# Substitutions in a nanobody against a BlaI/MecI/CopY family regulator

The target is a BlaI/MecI/CopY family transcriptional regulator from Actinomycetes.

Target sequence: MSSPPEEPSTPDRGDRRAPGALEKQVWSVLLAAERPLTTGEVRDQLNAQGPPLAYTTVVTILGRLYAKGLLTRTLDGRAHRYAPASTPEGMAASRMHQALAGEGDHAAVLASFVSDLSDTDEALLRRLLGGNG

Starting nanobody, numbered sequentially along the chain: QLQLVETGGGLVKPGGSLRLSCVVSGFTVSDYLMAWVRQAPGKELEWVSTIDQKEGETYYEDSVRGRFTISTDNAKNTLYLQMSSLKPEDTAVYYCAIIEDYGRGGIEELDPWGQGTQVTVSS

Co-folded model of the target and the binder:
Amino acid sequence: MSSPPEEPSTPDRGDRRAPGALEKQVWSVLLAAERPLTTGEVRDQLNAQGPPLAYTTVVTILGRLYAKGLLTRTLDGRAHRYAPASTPEGMAASRMHQALAGEGDHAAVLASFVSDLSDTDEALLRRLLGGNG
Amino acid sequence: QLQLVETGGGLVKPGGSLRLSCVVSGFTVSDYLMAWVRQAPGKELEWVSTIDQKEGETYYEDSVRGRFTISTDNAKNTLYLQMSSLKPEDTAVYYCAIIEDYGRGGIEELDPWGQGTQVTVSS
Repeated sequence: MSSPPEEPSTPDRGDRRAPGALEKQVWSVLLAAERPLTTGEVRDQLNAQGPPLAYTTVVTILGRLYAKGLLTRTLDGRAHRYAPASTPEGMAASRMHQALAGEGDHAAVLASFVSDLSDTDEALLRRLLGGNG
Repeated sequence: QLQLVETGGGLVKPGGSLRLSCVVSGFTVSDYLMAWVRQAPGKELEWVSTIDQKEGETYYEDSVRGRFTISTDNAKNTLYLQMSSLKPEDTAVYYCAIIEDYGRGGIEELDPWGQGTQVTVSS
């Protein structure tokens, strides 16, 4: 079985793994909506794309994503509305920080990362670290 | 066939404790995401806690963190929720849930709920 590779820190097949397929689908629905959605609205969009999901399933996945810090939520009347906690770029940066923070030898990890950079990415990184935005 | 039987609810005073149990048949609890959810009168279903045994992770809703503990007994194929320092706002019917994290698998298409167990916290 293949899982989407996102980073070594998500739970799937190793120390950490990519989010499960349902978590990824829920997250994608919220990202695409560009506004906060209720549990029912998330479920409606997921069910338009495939076999019906139980309401408890959607509630549980939203709760787990929220607890992981990947979502924000607000209480709108009697229902919570969920949104992504940051931009896709911000979430990617957060995963990169987590990967580095979990390693005892930062220098070795950074050296390996830098050695695999394309010439374009290396130039970009040099510019950013030199104080250019 | 999937069956979930929740027990352990009851009437308790604020500050009290209860332990909820969910006996699972048809699936092995250690292979899945397991969760507790609750529904208070007139409110929508609310997530309470999740345990992921494969990753060794537990997660809690903000209002219950530090008061509730989710756990399993794999030999009995049972999920638990230990609740302490109970508050009136914890009053609800509590349900356990079993989630396949890898996609829209078989169990997500069915109602995995049992009858639930009522918890009433009343001064």

Every structure and every effect on binding described here comes from computation rather than experiment.

Step 1. The binder substitutions L33P, R104G and E108D are together predicted to be damaging. In the starting design, L33 lies against target R64, R104 hydrogen-bonds to target Q25 and the backbone of target L46 and P51, and E108 rests on target L22, L53 and T57. The variant cannot be placed reliably, but glycine lacks the side chain that makes arginine's bonds, and aspartate has less reach than glutamate. The starting design remains the current lead.

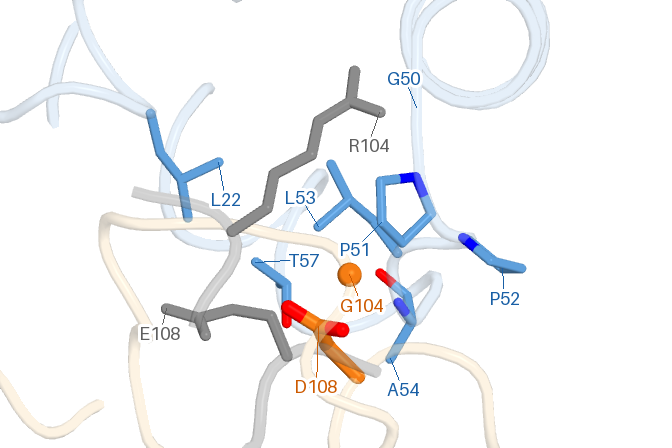
R104G and E108D overlaid on the earlier pose near target L22, P51, L53 and T57, with old side chains gray, new ones orange and target residues blue. Here and below, any dashes link polar atoms that lie close in one sampled model; some don't hold up in repeat predictions, and the text doesn't count them.

Step 2. With E108F and E109S, the binder comes out far behind in the prediction. In the current lead, E108 shares a backbone hydrogen bond with target A54, and E109 leans on target P51. No dependable complex emerges for the variant; a rigid aromatic ring may fit poorly where the flexible glutamate lies.

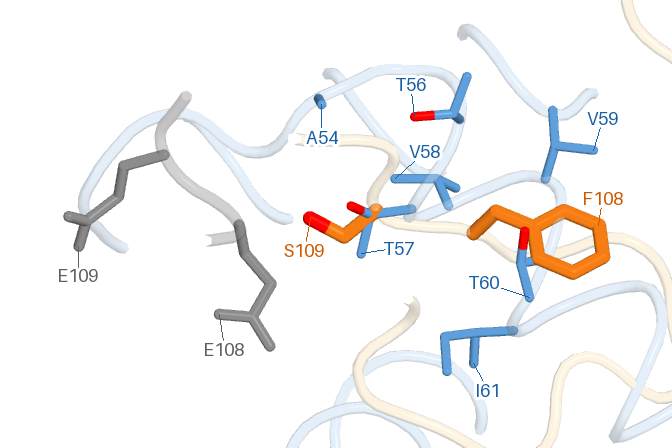
E108F and E109S overlaid on the earlier pose near target A54, T57 and T60.

Step 3. T50E and Y59W, both in CDR2, are predicted to be damaging. Binder T50 only grazes target T60 and R64, while Y59 covers target R64, A67 and K68. Glutamate might seem to suit these basic residues, but both replacements add bulk and could crowd the target helix. The variant's placement is too uncertain to confirm this.

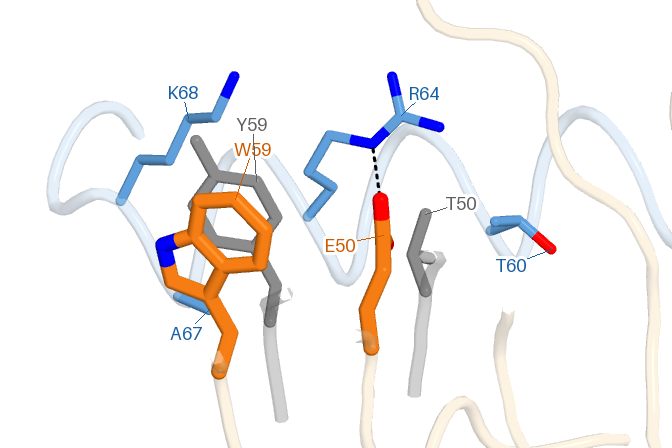
Y59W and T50E with target T60, R64, A67 and K68.

Step 4. E100D and D101E come out ahead in the prediction, and this variant becomes the current lead. Binder E101 keeps the salt bridge that D101 makes with target R64, without the close approach to negatively charged target E23. The pose shifts: E101 and the previously unengaged position 100 form backbone hydrogen bonds with target R17, and binder Y102 pairs its backbone with target R16 and R17. Reduced repulsion and added backbone bonding may both contribute.

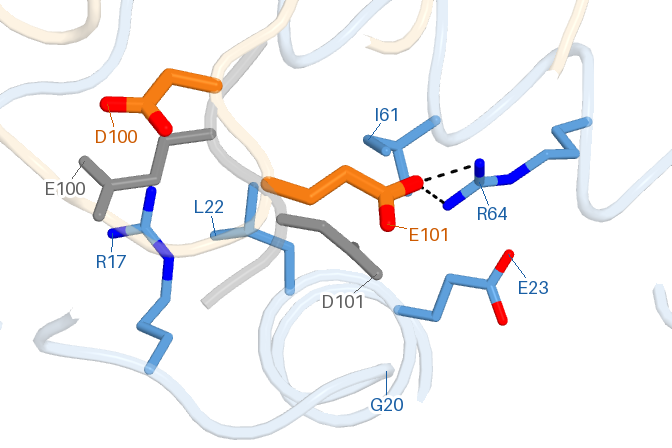
D101E and E100D with target R17, E23 and R64.

Step 5. I99K, E108M and E109M are predicted to be strongly damaging. In the current lead, I99 sits against target T57 and T60, E108 forms a salt bridge with target R17, and E109 brushes target P52. The variant has no reliable pose. Plausibly, lysine puts a charge into a closely packed spot, while methionine at 108 forfeits the ionic pairing.

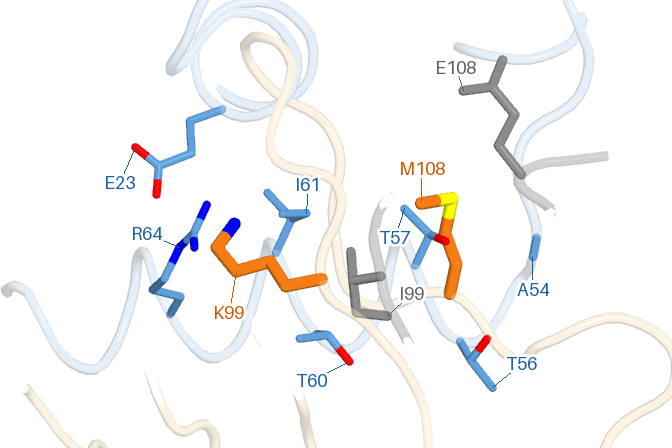
E108M and I99K overlaid on the earlier pose near target A54, T57 and T60.

Step 6. E101W with Y102V comes out far behind in the prediction. Binder E101 pairs with target R64, and Y102 lies against target D15 and P19. Tryptophan cannot form the salt bridge and valine offers less surface than tyrosine, though without a trustworthy model of the variant these explanations remain inferences.

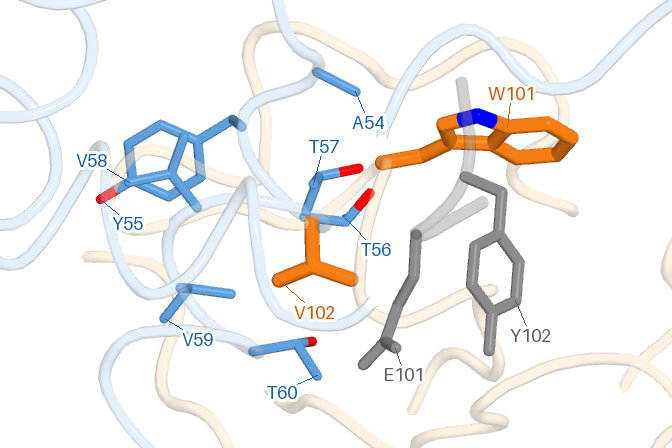
E101W and Y102V overlaid on the earlier pose near target A54 through T60.

Step 7. The combination D100Y, L110I and D111R is predicted to be severely damaging. In the current lead, D100 has a backbone hydrogen bond with target R17, L110 skims target A54, and D111 contacts that alanine and bonds to the backbone of target Y55. The new arrangement is unresolved. Arginine at 111 reverses the charge and replaces a hydrogen-bond acceptor with a donor, which may disrupt that bond.

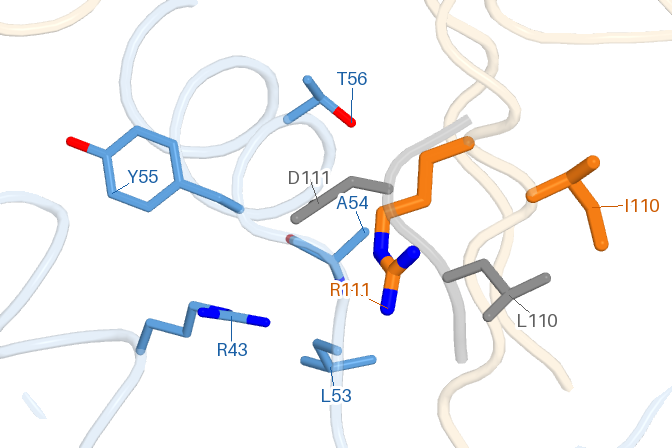
D111R and L110I overlaid on the earlier pose near target R43, A54 and Y55.

Step 8. K54R, I98R and R104G leave the binder behind in the prediction. Binder positions 54 and 98 make no lasting target contact before or after, whereas glycine at 104 removes a salt bridge with target D15. The pose shifts, and binder D100 and E101 lose their backbone bonds with target R17. Losing R104 is the most visible explanation, but the other substitutions could act indirectly.

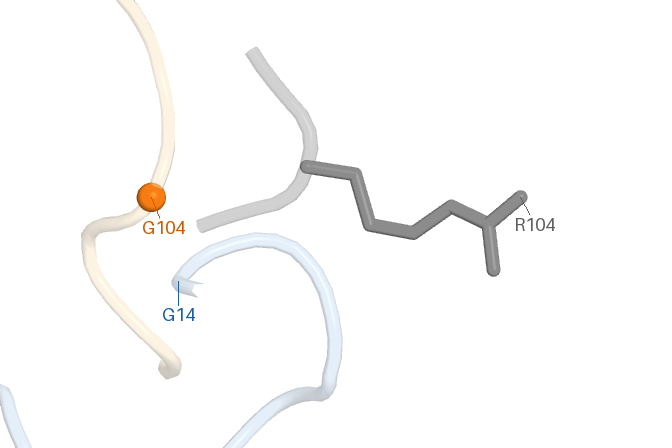
R104G near target G14, with the old binder overlaid on the new pose.

Step 9. L33M, D52Y and Y102S are predicted to be damaging. Methionine preserves the contact of binder L33 with target R64. Y52 gives up a salt bridge to that arginine, although binder E57 gains one. S102 loses the tyrosine's packing against target D15 and P19 and its backbone pairing with target R16 and R17, suggesting that the ring helps hold this part of CDR3 in place.

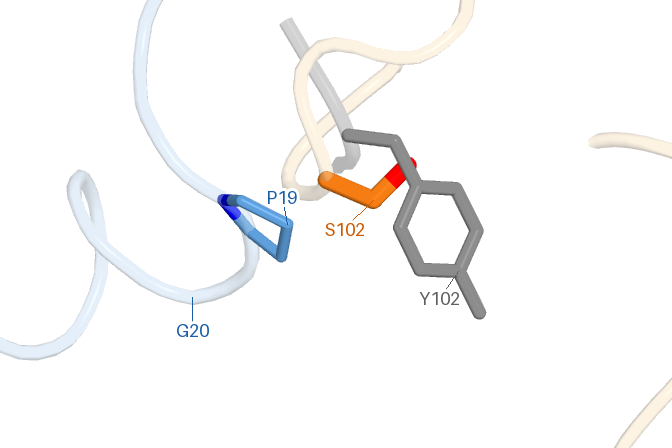
Y102S near target P19 and G20, with the old binder overlaid on the new pose.

Step 10. A variant carrying I99G and D111F comes out far behind in the prediction. Glycine removes the side chain that meets target T57 and T60, and a phenylalanine ring cannot reproduce the hydrogen bond from binder D111 to the backbone of target Y55. Either loss could matter, but the variant's own contacts cannot be assigned.

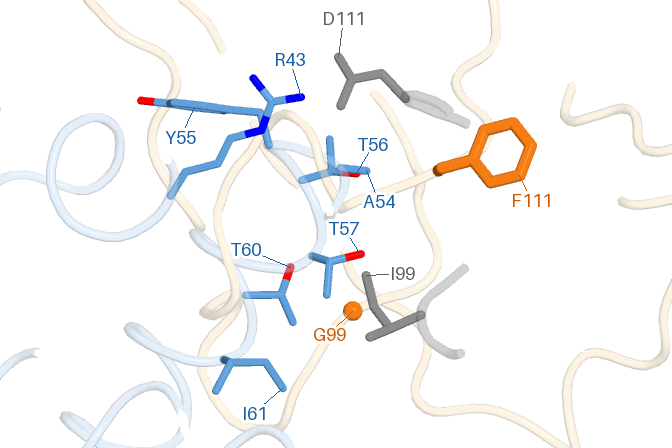
D111F and I99G overlaid on the earlier pose near target Y55, T57 and T60.

Step 11. E101L, G103D and R104K are predicted to be advantageous and pass into the current lead. Binder L101 rests against target E23 instead of pairing with target R64, which gains a salt bridge from binder E57. D103 forms a salt bridge with target R17, which glycine only grazes, while K104 loses the arginine's pairing with target D15. The new charge pairs and a neutral neighbour for target E23 may outweigh the losses.

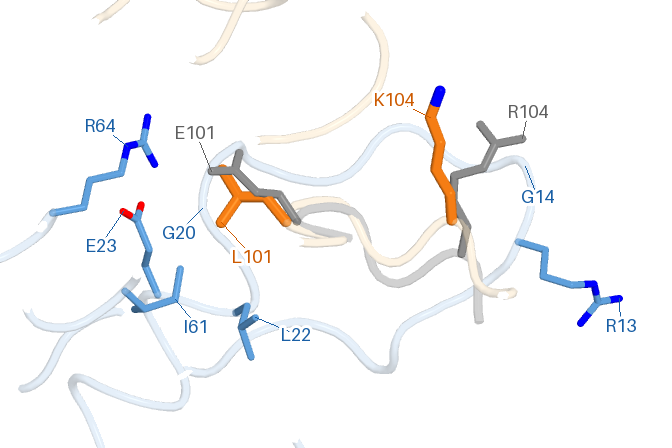
E101L and R104K with target R13, G14, E23 and R64.

Step 12. L33P, L101D and D111G are predicted to be highly damaging. The replaced residues contact target R64, E23 and Y55, respectively, and the variant finds no clear position on the target. Proline may distort the binder backbone, and glycine removes the side chain beside target Y55. Aspartate may repel target E23, although the starting design accommodates D101.

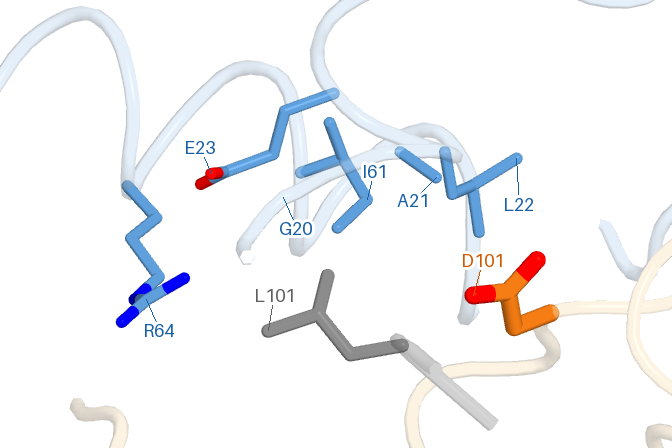
L101D overlaid on the earlier pose near target L22, E23 and R64.

Step 13. Y59M, L101E and K104R come out ahead in the prediction and are carried forward. In a shifted pose, binder R104 engages where lysine has no steady contact, nestling against target L22, G50, P51 and L53 and hydrogen-bonding to target Q25 and the backbone of target L46 and P51. Its flat guanidinium group can donate bonds in several directions, which probably suits this site. Binder E101 gains a backbone bond with target L22 despite the like charge of nearby target E23. M59 keeps the tyrosine's contact with target K68 and trades target A67 for R64, while binder D52 loses its salt bridge to that arginine.

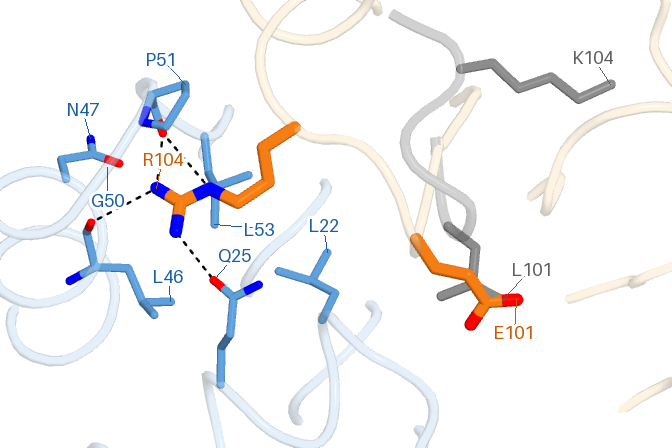
K104R and L101E near target L22, Q25, L46 and P51, with the old binder overlaid on the new pose.

Step 14. G56E, Y102W and R104Y are predicted to be damaging. Binder position 56 loses a faint contact with target P5, and the ring at 102 moves from target G20 and A21 to R13, D15 and R16 as the pose shifts. Binder Y104 merely brushes target D15 and P51. The loss of the arginine's hydrogen bonds, along with those from binder E101 to target L22 and binder E108 to target A54, may explain the decline.

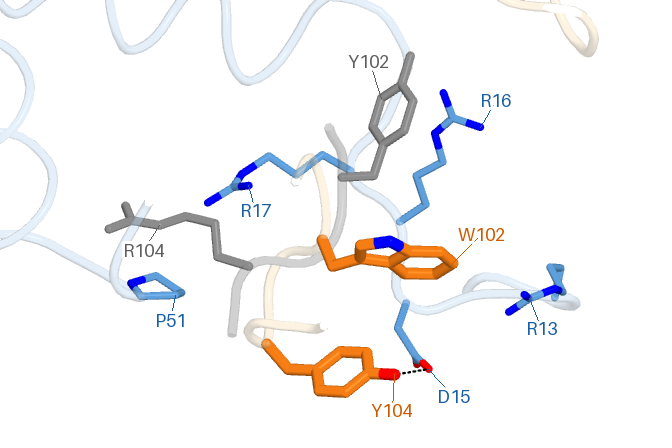
R104Y and Y102W near target R13, D15, R16 and P51, with the old binder overlaid on the new pose.

Step 15. With E57Y, I99Q and R104I, the design falls far behind in the prediction. Its geometry is uncertain, but each substitution removes chemistry that the current lead uses: the negative charge facing target R64, the branched hydrocarbon against target T57 and T60, and the hydrogen-bond donors directed at target Q25, L46 and P51.

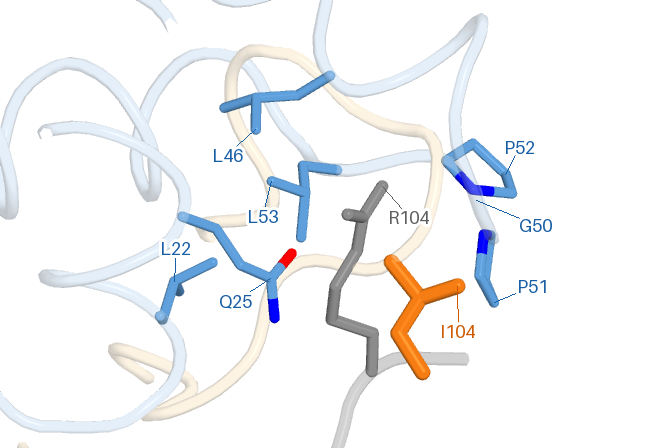
R104I overlaid on the earlier pose near target Q25, L46 and P51.

Step 16. I98R, R104L and E108F are predicted to be strongly damaging. Binder I98 has no stable target contact, but R104 bonds to target Q25, L46 and P51, and E108 to target T57 and the backbone of target A54. The variant cannot be positioned with confidence. Hydrophobic bulk at 104 and 108 seems a poor replacement for side chains that both pack and hydrogen-bond.

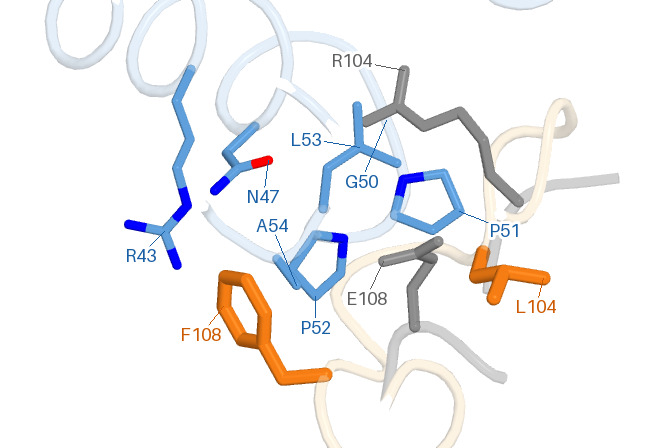
R104L and E108F overlaid on the earlier pose near target P51, L53 and A54.

Step 17. The set L33Y, R104K and E109D comes out far behind in the prediction. The binder adopts a different pose, with position 33 leaving target R64 for R78 and H80, and position 109 exchanging a light touch on target P52 for a salt bridge with target R43. K104 retains none of the arginine's contacts, suggesting that positive charge alone does not secure that site.

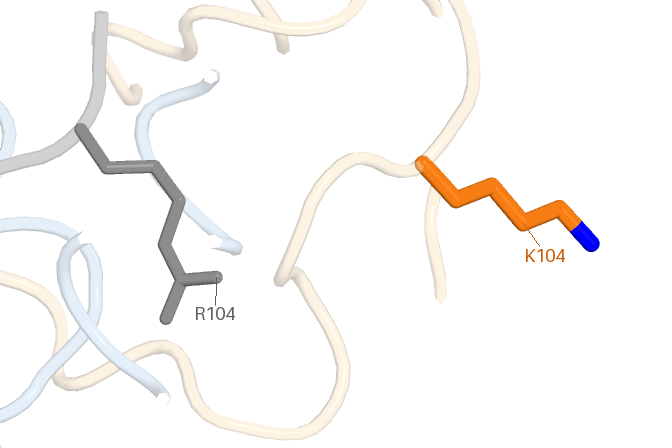
R104K with the old binder overlaid on the new pose and no target residue near enough to draw.

Step 18. G56H, E57D and G105E are predicted to be damaging. Binder D57 preserves the salt bridge with target R64, while H56 and E105 lose the glycines' marginal contacts with target P5 and P51. Binder E101 also loses its bond to target L22, and R104 its bond to target L46 and contact with target G50. Replacing the flexible G105 may disturb the neighbouring loop, though its effect is not isolated.

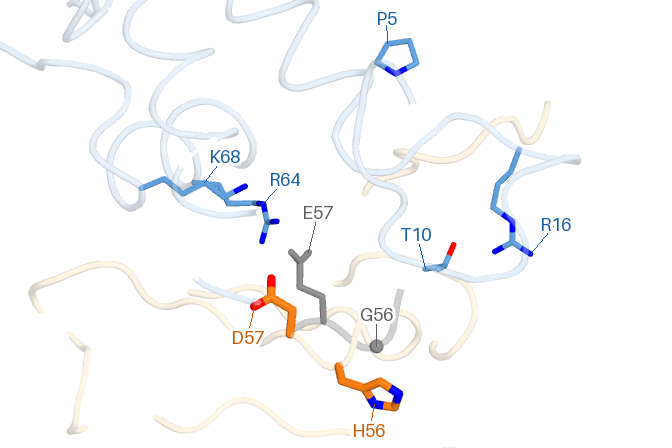
E57D and G56H with target P5, R64 and K68.

The best design overall is the variant from step 13, which comes out far ahead of the start in the prediction and has a confidently modelled interface. It differs from the start by Y59M, E100D, D101E and G103D.

Final sequence: QLQLVETGGGLVKPGGSLRLSCVVSGFTVSDYLMAWVRQAPGKELEWVSTIDQKEGETMYEDSVRGRFTISTDNAKNTLYLQMSSLKPEDTAVYYCAIIDEYDRGGIEELDPWGQGTQVTVSS

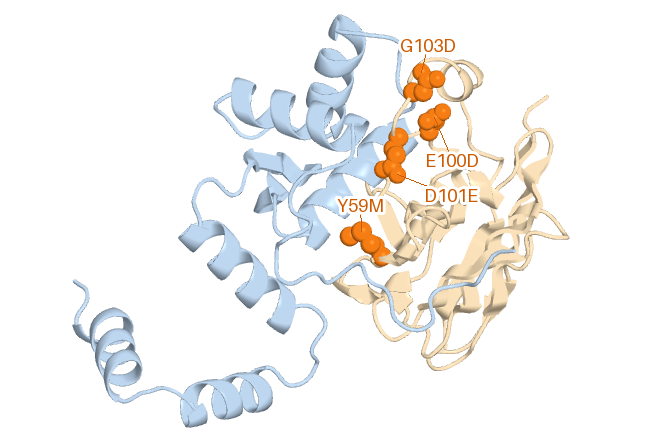
The whole final complex, with the target pale blue, the binder pale orange and side chains that differ from the start as orange spheres.

Against this target, the predictions favor a CDR3 that combines packing with hydrogen bonds to exposed backbone. That means arginine at 104 for the site around target Q25, L46 and P51, glutamate at 108 for target A54 and T57, isoleucine at 99 against target T57 and T60, and tyrosine at 102 beside target G20 and A21. Binder position 101 is more permissive, since both glutamate and leucine occur in improved variants.

Outside CDR3, the favored design surrounds target R64 with hydrophobic L33 and M59, hydrogen-bonding T50 and acidic E57. Binder framework residues L45, W47 and W113 supply nonpolar surface along the helix from target Y55 to A67, and binder E44 bonds to target H80, although none of these framework positions is varied.

The predictions disfavor variants that make binder position 99 polar or glycine, put hydrophobic residues at 108, replace L33, Y102 or D111, or leave 104 uncharged. Lysine at 104 appears in one improved variant but makes no steady contact there. Because every step combines substitutions, these preferences are inferred from recurring patterns rather than isolated effects.